The target is a DUF1036 domain-containing protein from an Alphaproteobacteria bacterium.

Target sequence: MNRGFETQMRLAIAVALLTVLCASAARAELRVCNKTRNMVALAVGTFDGKDWSSRGWFYAAPKQCAVLIKGTLGSRYYYLHGVHLNVDGGWDGNRGFCVSTKNFAINGRTDCEARGYKRAGFFEIDTGEKESWTTNLSD

Starting nanobody, numbered sequentially along the chain: QVQLQESGGGLVQAGGSLRLSCAASGSDSSPLVLGWYRQAPGKQRELVAVIFADMIAYADSVKGRFTISRDNAKNTVYLQMDSLRPEDTAVYYCNAQLTVIDPSLYWGQGTQVTVSS

Here is the predicted structure of the unmutated complex.
């Protein structure tokens, strides 16, 4: 009798904990908000402790946000590259990553042209090791 | 180099409709981004509608009244403008961007749309 109750209570606690963890992870994200009046295309650079990578393109309409990473952020530093669509301008920096003309997920950040990619400058963002982060892009 | 040619502008009564066309030529592939902007006298050029990959975005002022579409076989983008208002009066410009990382923007010469009350 008590073993059945403890088993059901442990299963209920485990399901509740899994539900909370899934909900928390589903709500955690790296989000970029486009505060401009133009469309923005975005790319993200990451380092997971061993390997560099880059991923794009993510799109944000004027005054809207895009989610670049879903789930709890595992790194303190992320790297962003943004361009306006249909007009000149963007956001770059001094950290080089590979990008492509189409949507991409690229391992490594060297030898971009030799591998058929392009090189773009990314700027660093410091999340302070928070699980979730929002960066605003403005003119 | 990409060349853009707009057509379909003109004078129309409020509540009427127009369809703008923009043909793109001089590229081996369809542009990634095609869009419509407009500029009224004394105002900055503003986004009307843009189509990129398979996604579409509209300015809030035209949502539900304007529809952007493209025909990749003809390399042509369209703007169907319904329920036109006098405040839609402007020169309408087509533009194109071949890829996200190609900074070259190509603009058409514009077509006048005049909506009379």
């Amino acid at each position: 009798m008590n073993r059945g109750f403890e088993t059901q209570m442990r299963l209920a606690i485990a399901v509740a904990l899994l539900t909370v963890l899934c909900a928390s992870a589903a709500r955690a994200e790296l989000r970029v908000c486009n505060k401009t009046r133009n469309m923005v295309a975005l790319a993200v650079g990451t380092f997971d402790g061993k390997d560099w990578s880059s991923r794009g393109w993510f799109y944000a309409a004027p005054k809207q946000c895009a989610v670049l990473i879903k789930g709890t952020l595992g790194s303190r530093y992320y790297y962003l590259h943004g361009v306006h669509l249909n007009v000149d301008g963007g956001w770059d920096g001094n950290r080089g990553f590979c990008v492509s003309t189409k949507n991409f997920a690229i391992n490594g950040r060297t030898d971009c042209e030799a591998r058929g990619y392009k090189r773009a400058g990314f700027f660093e963002i410091d999340t302070g090791e928070k699980e979730s982060w929002t960066t605003n892009l403005s003119d | 180099q990409v060349q853009l040619q707009e057509s379909g502008g003109g004078l129309v009564q409020a509540g009427g409709s127009l369809r703008l066309s923009c043909a793109a030529s001089g590229s081996d592939s369809s542009p990634l981004v095609l869009g419509w902007y407009r500029q009224a006298p004394g105002k900055q050029r503003e986004l009307v509608a843009v189509i990129f990959a398979d996604m579409i975005a509209y300015a809030d002022s035209v949502k539900g009244r304007f529809t952007i579409s493209r025909d990749n076989a003809k390399n042509t983008v369209y703007l169907q403008m319904d329920s036109l208002r006098p405040e839609d009066t402007a020169v309408y410009y087509c533009n194109a961007q071949l890829t996200v990382i190609d900074p070259s923007l190509y603009w058409g010469q514009g077509t006048q749309v005049t909506v009379s009350s």

All structures and binding effects here are computed, and only experiments could confirm them.

Round 1 makes P103T in CDR3, which is predicted to be neutral. Neither proline nor threonine keeps a contact with the target, and the starting design remains the template.

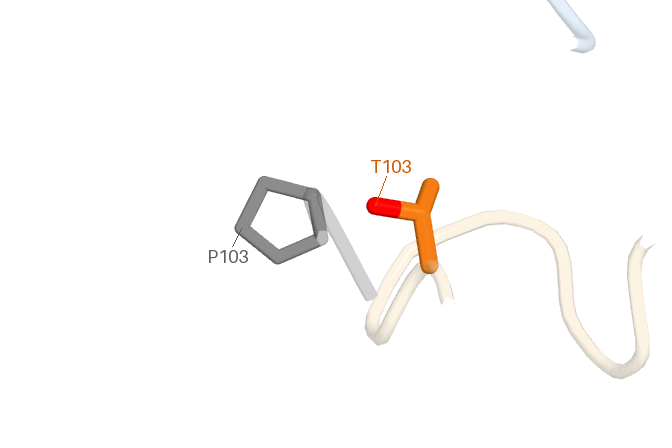
P103T, with the old side chain gray and the new one orange; target residues, blue in the close-ups, are too distant to appear here. In every panel, a dashed line is a polar contact in that particular model; only those that persist from model to model count as bonds in the text.

Round 2 combines L32A+M55F+L105F, and the modelled interaction is essentially unchanged. In CDR1, A32 gives up a faint touch on target T101. In CDR2, F55 lies against target Y59 as methionine did, while F105 in CDR3 extends its packing from target N86 to V87. Binder V100 loses target A41, so gains and losses may cancel. The set is dropped.

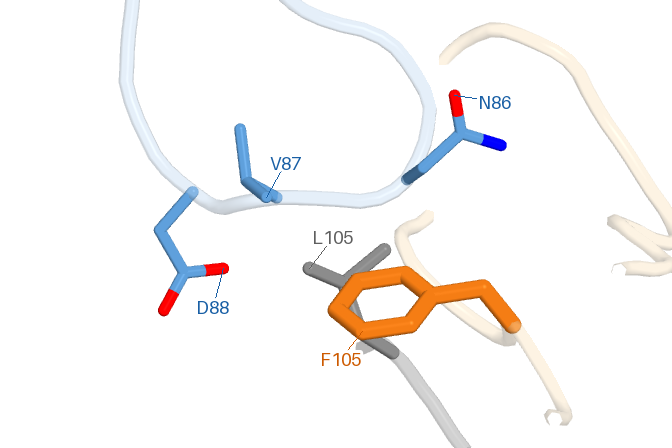
L105F beside target N86, V87 and D88.

Round 3 tries L32M in CDR1, with no predicted effect. Leucine grazes target T101, and methionine only brushes T101 and K102, so the position seems peripheral. The template keeps leucine.

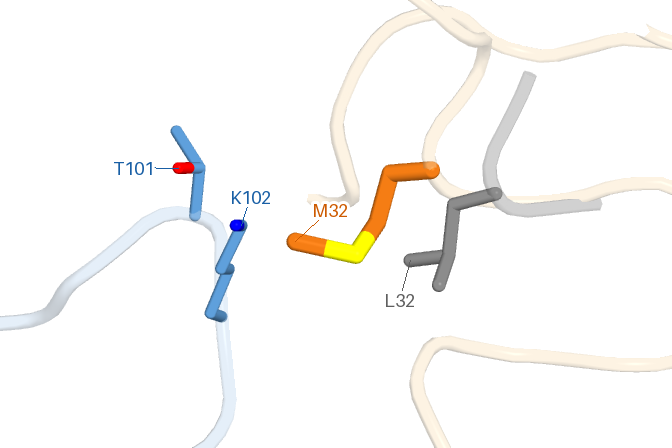
L32M near target T101 and K102.

In round 4, A57Y in CDR2 is favored by the calculation. Alanine rests on target M39, whereas tyrosine reaches A61 and P62, and binder L47 picks up M39. Aromatic rings pack well against proline, which may explain the gain. This design becomes the template.

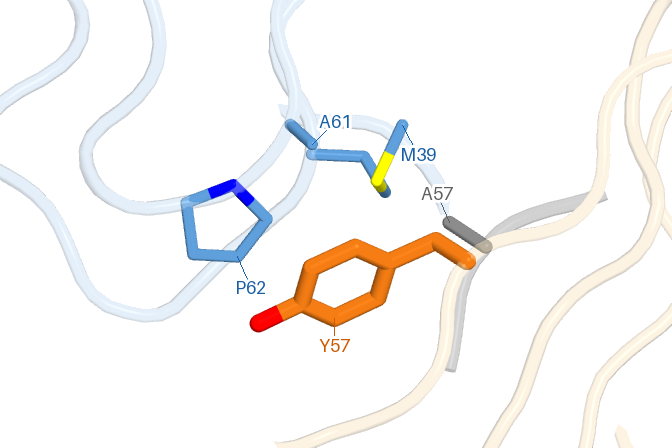
A57Y with target M39, A61 and P62.

Round 5 introduces Q97K in CDR3, computed to be neutral. Lysine preserves the packing on target L85 but loses glutamine's hydrogen bond to the N86 backbone, without forming a replacement. The template is unchanged.

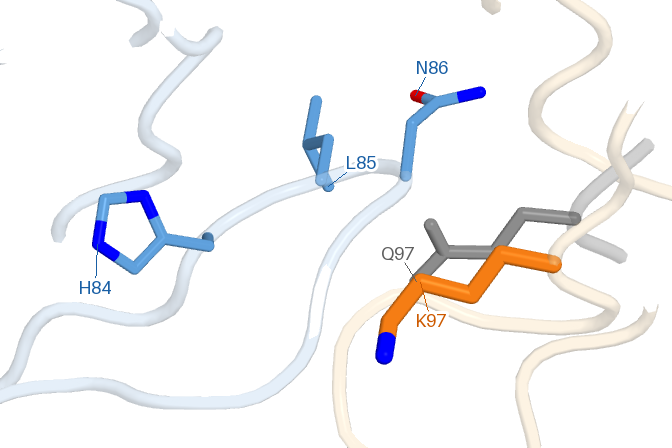
Q97K beside target H84, L85 and N86.

Round 6 tests T99I in CDR3, and the predicted effect is negative. Threonine sits against target T101, but the isoleucine variant cannot be placed on the target with confidence. A larger, wholly nonpolar side chain may suit this polar loop poorly, though that is only an inference. Threonine stays.

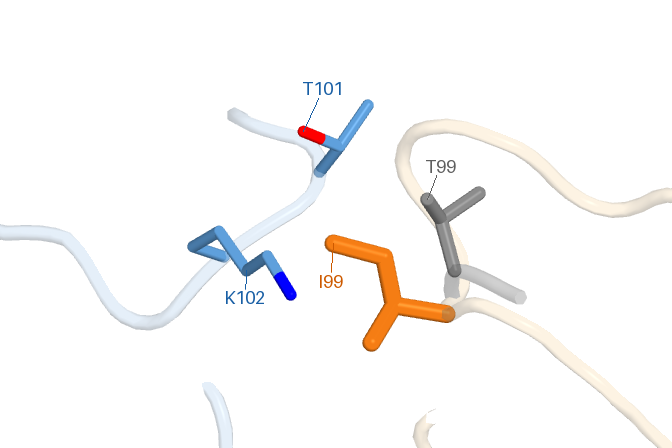
T99I laid onto the template's pose, near target T101 and K102.

In round 7, I101S in CDR3 is predicted to be neutral. Isoleucine is nestled among target W57, V99, S100, T101 and K118, a patch that serine hardly reaches. Meanwhile, binder Y37 gains a hydrogen bond to the target L85 backbone and packing on V87, which might offset the loss. The template retains isoleucine.

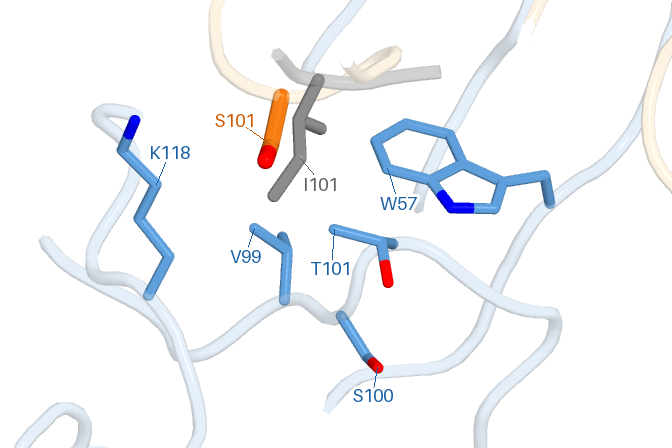
I101S with target W57, V99, S100, T101 and K118.

Round 8 makes V33I in CDR1, and the modelled interaction gets stronger. Valine only skims target L85 and N86, while isoleucine, one carbon larger, packs against L85, plausibly closing a hydrophobic gap. Binder Y37 also meets target V87, and binder N95 adds a hydrogen bond to the N86 backbone. I33 joins the template.

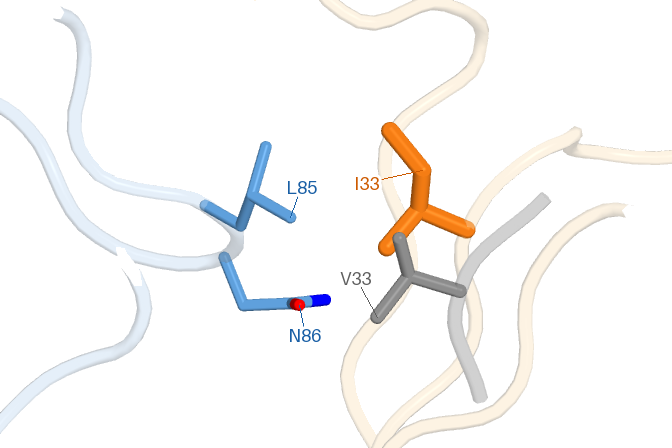
V33I beside target L85 and N86.

In round 9, L105N in CDR3 is computed to be unfavorable. Leucine spans target N86, V87 and D88, but asparagine holds only N86, and the contacts just gained by binder Y37 and N95 disappear. A polar amide is probably a poor partner for the nonpolar V87. The substitution is discarded.

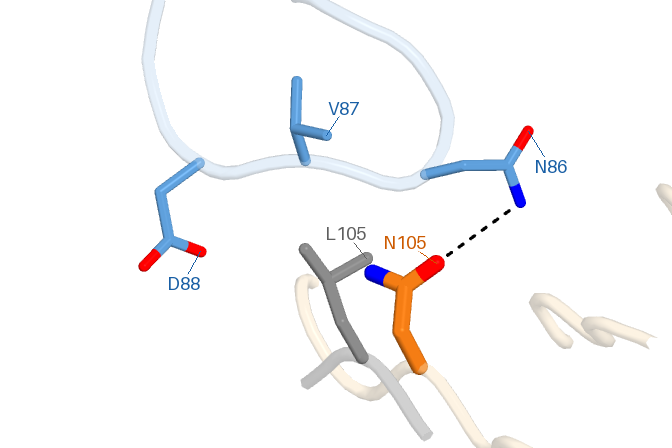
L105N against target N86, V87 and D88.

Round 10 tests V100D in CDR3, which is predicted to be strongly deleterious. Valine lies against target W57 and L85, whereas the aspartate variant has no reliable bound structure. The likely cost is stripping water from a charged group to place it among hydrophobic side chains. The template keeps valine.

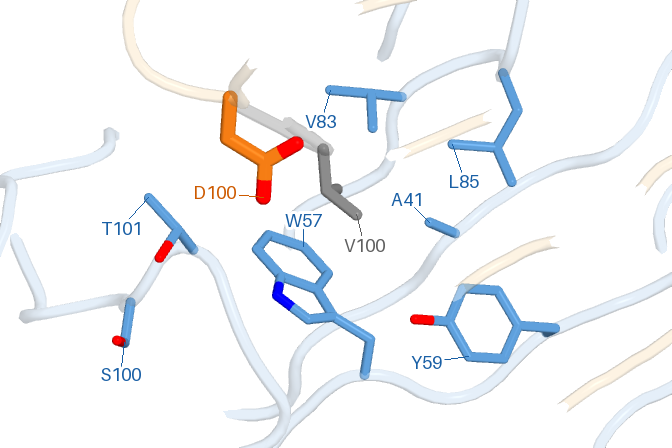
V100D laid onto the template's pose, among target A41, W57, Y59, V83, L85, S100 and T101.

Round 11 tries L105V in CDR3, and the predicted effect is positive. Valine still covers target N86 and V87, though in this model it lets go of D88, and binder framework residue W107 now reaches V87. The smaller side chain may preserve the nonpolar contact while making room for the tryptophan. V105 is carried forward.

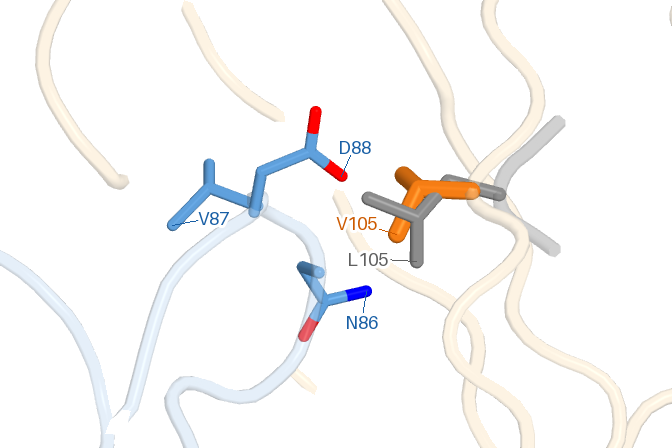
L105V against target N86, V87 and D88.

Round 12 combines L34V+F52P+V105Y, which the calculation neither favors nor disfavors. In CDR1, V34 loses a marginal contact with target N86. In CDR2, P52 keeps phenylalanine's packing on target Y59 and adds a hydrogen bond to it through the binder backbone. Y105 in CDR3 covers target N86 and V87 like valine, but binder W107 loses V87. The individual effects cannot be separated, and the template stands.

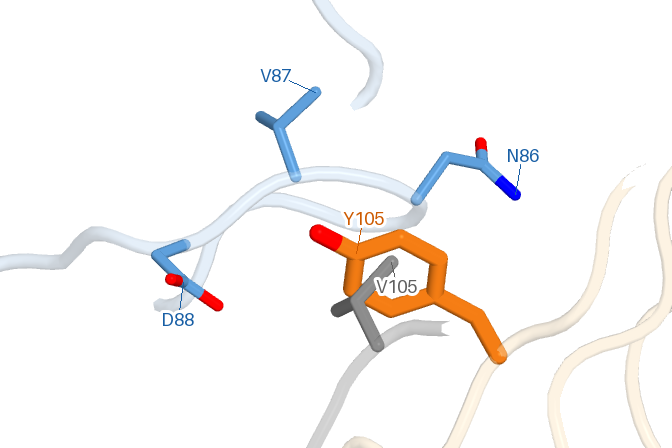
V105Y beside target N86, V87 and D88.

Round 13 returns to Q97K in CDR3, and the substitution is predicted to be beneficial. Glutamine's hydrogen bond to the target N86 backbone gives way to one from lysine to the H84 backbone, and the long side chain lies along L85 and N86. Binder Y37 also gains a hydrogen bond to N86. The template has acquired I33 and V105 since round 5, which may help lysine find the backbone partner it lacked then. K97 is adopted.

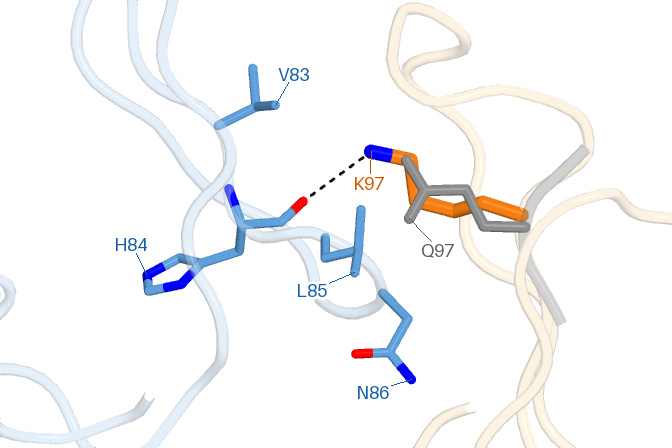
Q97K with target V83, H84, L85 and N86.

In round 14, F52D+D54E+T99D is computed to be favorable. In CDR2, D52 largely gives up phenylalanine's packing on target Y59 and L85, while E54 reaches and hydrogen-bonds to target N103, where the shorter aspartate had no lasting contact. D99 in CDR3 stays against target T101, as threonine did. The new hydrogen bond is a plausible contributor, but no substitution is tested alone, so the credit belongs to the set. All three enter the template.

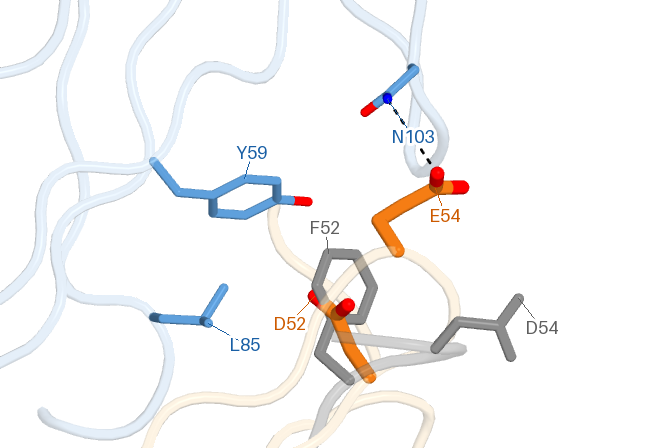
F52D+D54E with target Y59, L85 and N103.

Round 15 makes V100I in CDR3, with a neutral predicted effect. Isoleucine keeps valine's contact with target W57 and adds Y59 and L85. The site seems to accept either hydrophobic residue, and the contacts do not explain why broader packing brings no gain. Valine stays.

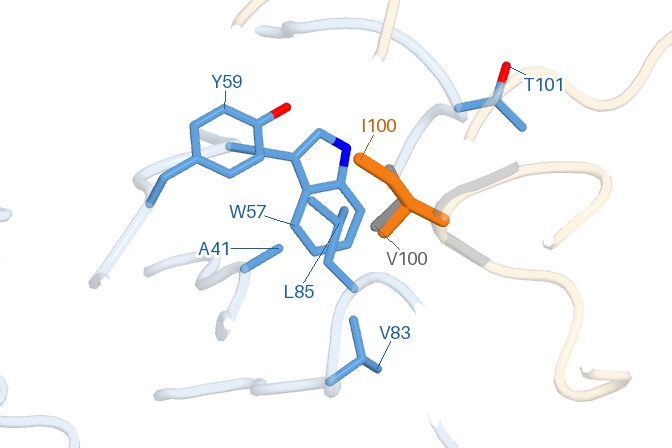
V100I among target A41, W57, Y59, V83, L85 and T101.

In round 16, D52L in CDR2 leaves the modelled interaction about the same. Leucine settles onto target Y59, which aspartate only grazes, but binder E54 loses its packing on target N103 and binder Y37 its hydrogen bond to N86. These changes may balance out, and the template keeps D52.

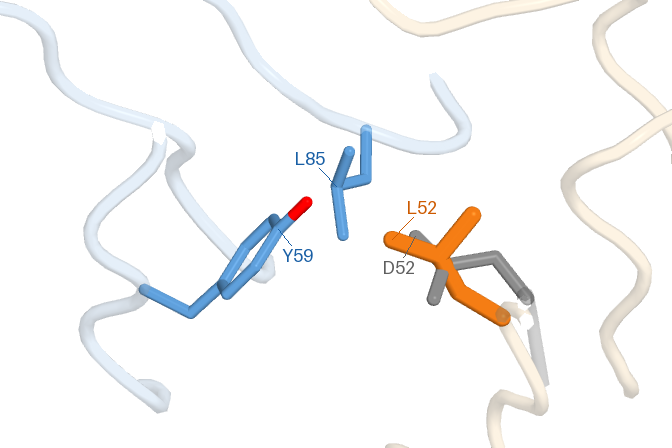
D52L near target Y59 and L85.

Round 17 combines D52L+V100I+I101L and is predicted to be neutral. L52 in CDR2 again meets target Y59. In CDR3, I100 spreads from target W57 to A41, L85 and T101, while L101 trades target S100 for W57 and keeps V99, T101 and K118. Binder Y37 loses its hydrogen bond to target N86 and its packing on V87, possibly cancelling the added hydrophobic contact. The set is not kept.

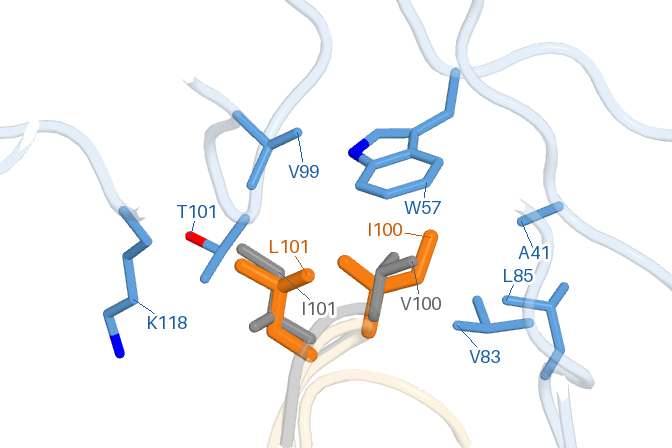
V100I+I101L among target A41, W57, V83, L85, V99, T101 and K118.

The best design is the round 14 template, which carries V33I+F52D+D54E+A57Y+Q97K+T99D+L105V. The calculation strongly favors it over the starting design and models its interface with confidence.

Final sequence: QVQLQESGGGLVQAGGSLRLSCAASGSDSSPLILGWYRQAPGKQRELVAVIDAEMIYYADSVKGRFTISRDNAKNTVYLQMDSLRPEDTAVYYCNAKLDVIDPSVYWGQGTQVTVSS

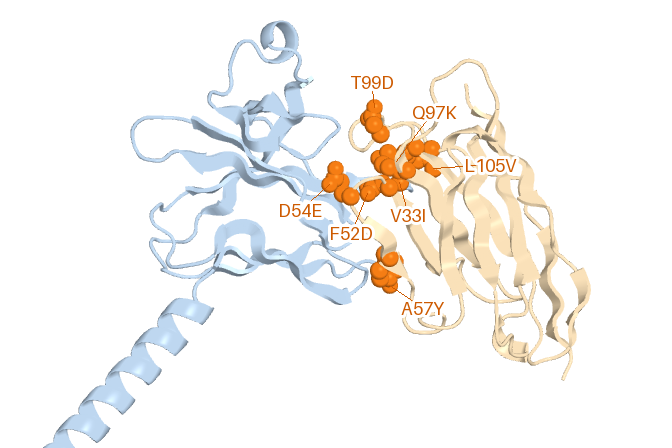
The final complex, with the target pale blue, the binder pale orange and the side chains that differ from the start as orange spheres.

The predictions favor a binder that closely surrounds the target's H84 to D88 segment. Its nonpolar residues suit aliphatic partners, with binder I33 and V50 on L85, and binder V105 on V87 alongside W107. Its polar groups take hydrogen bonds, from binder Y37 and N95 to N86 and from binder K97 to the H84 backbone, although lysine helps only in the later template.

Around this segment, the calculation favors tyrosine at binder position 57 against target M39, A61 and P62, and valine or isoleucine at binder position 100 against target W57. Binder D52, E54 and D99 are supported as a group, with E54 reaching target N103. Binder positions 32 and 103 appear to matter little, and 101 tolerates serine despite isoleucine's broad contact.

The substitutions to avoid, by these predictions, are aspartate at binder position 100 above all, then asparagine at 105 and isoleucine at 99. Extra hydrophobic packing from positions 52 and 100 brings no computed gain by itself.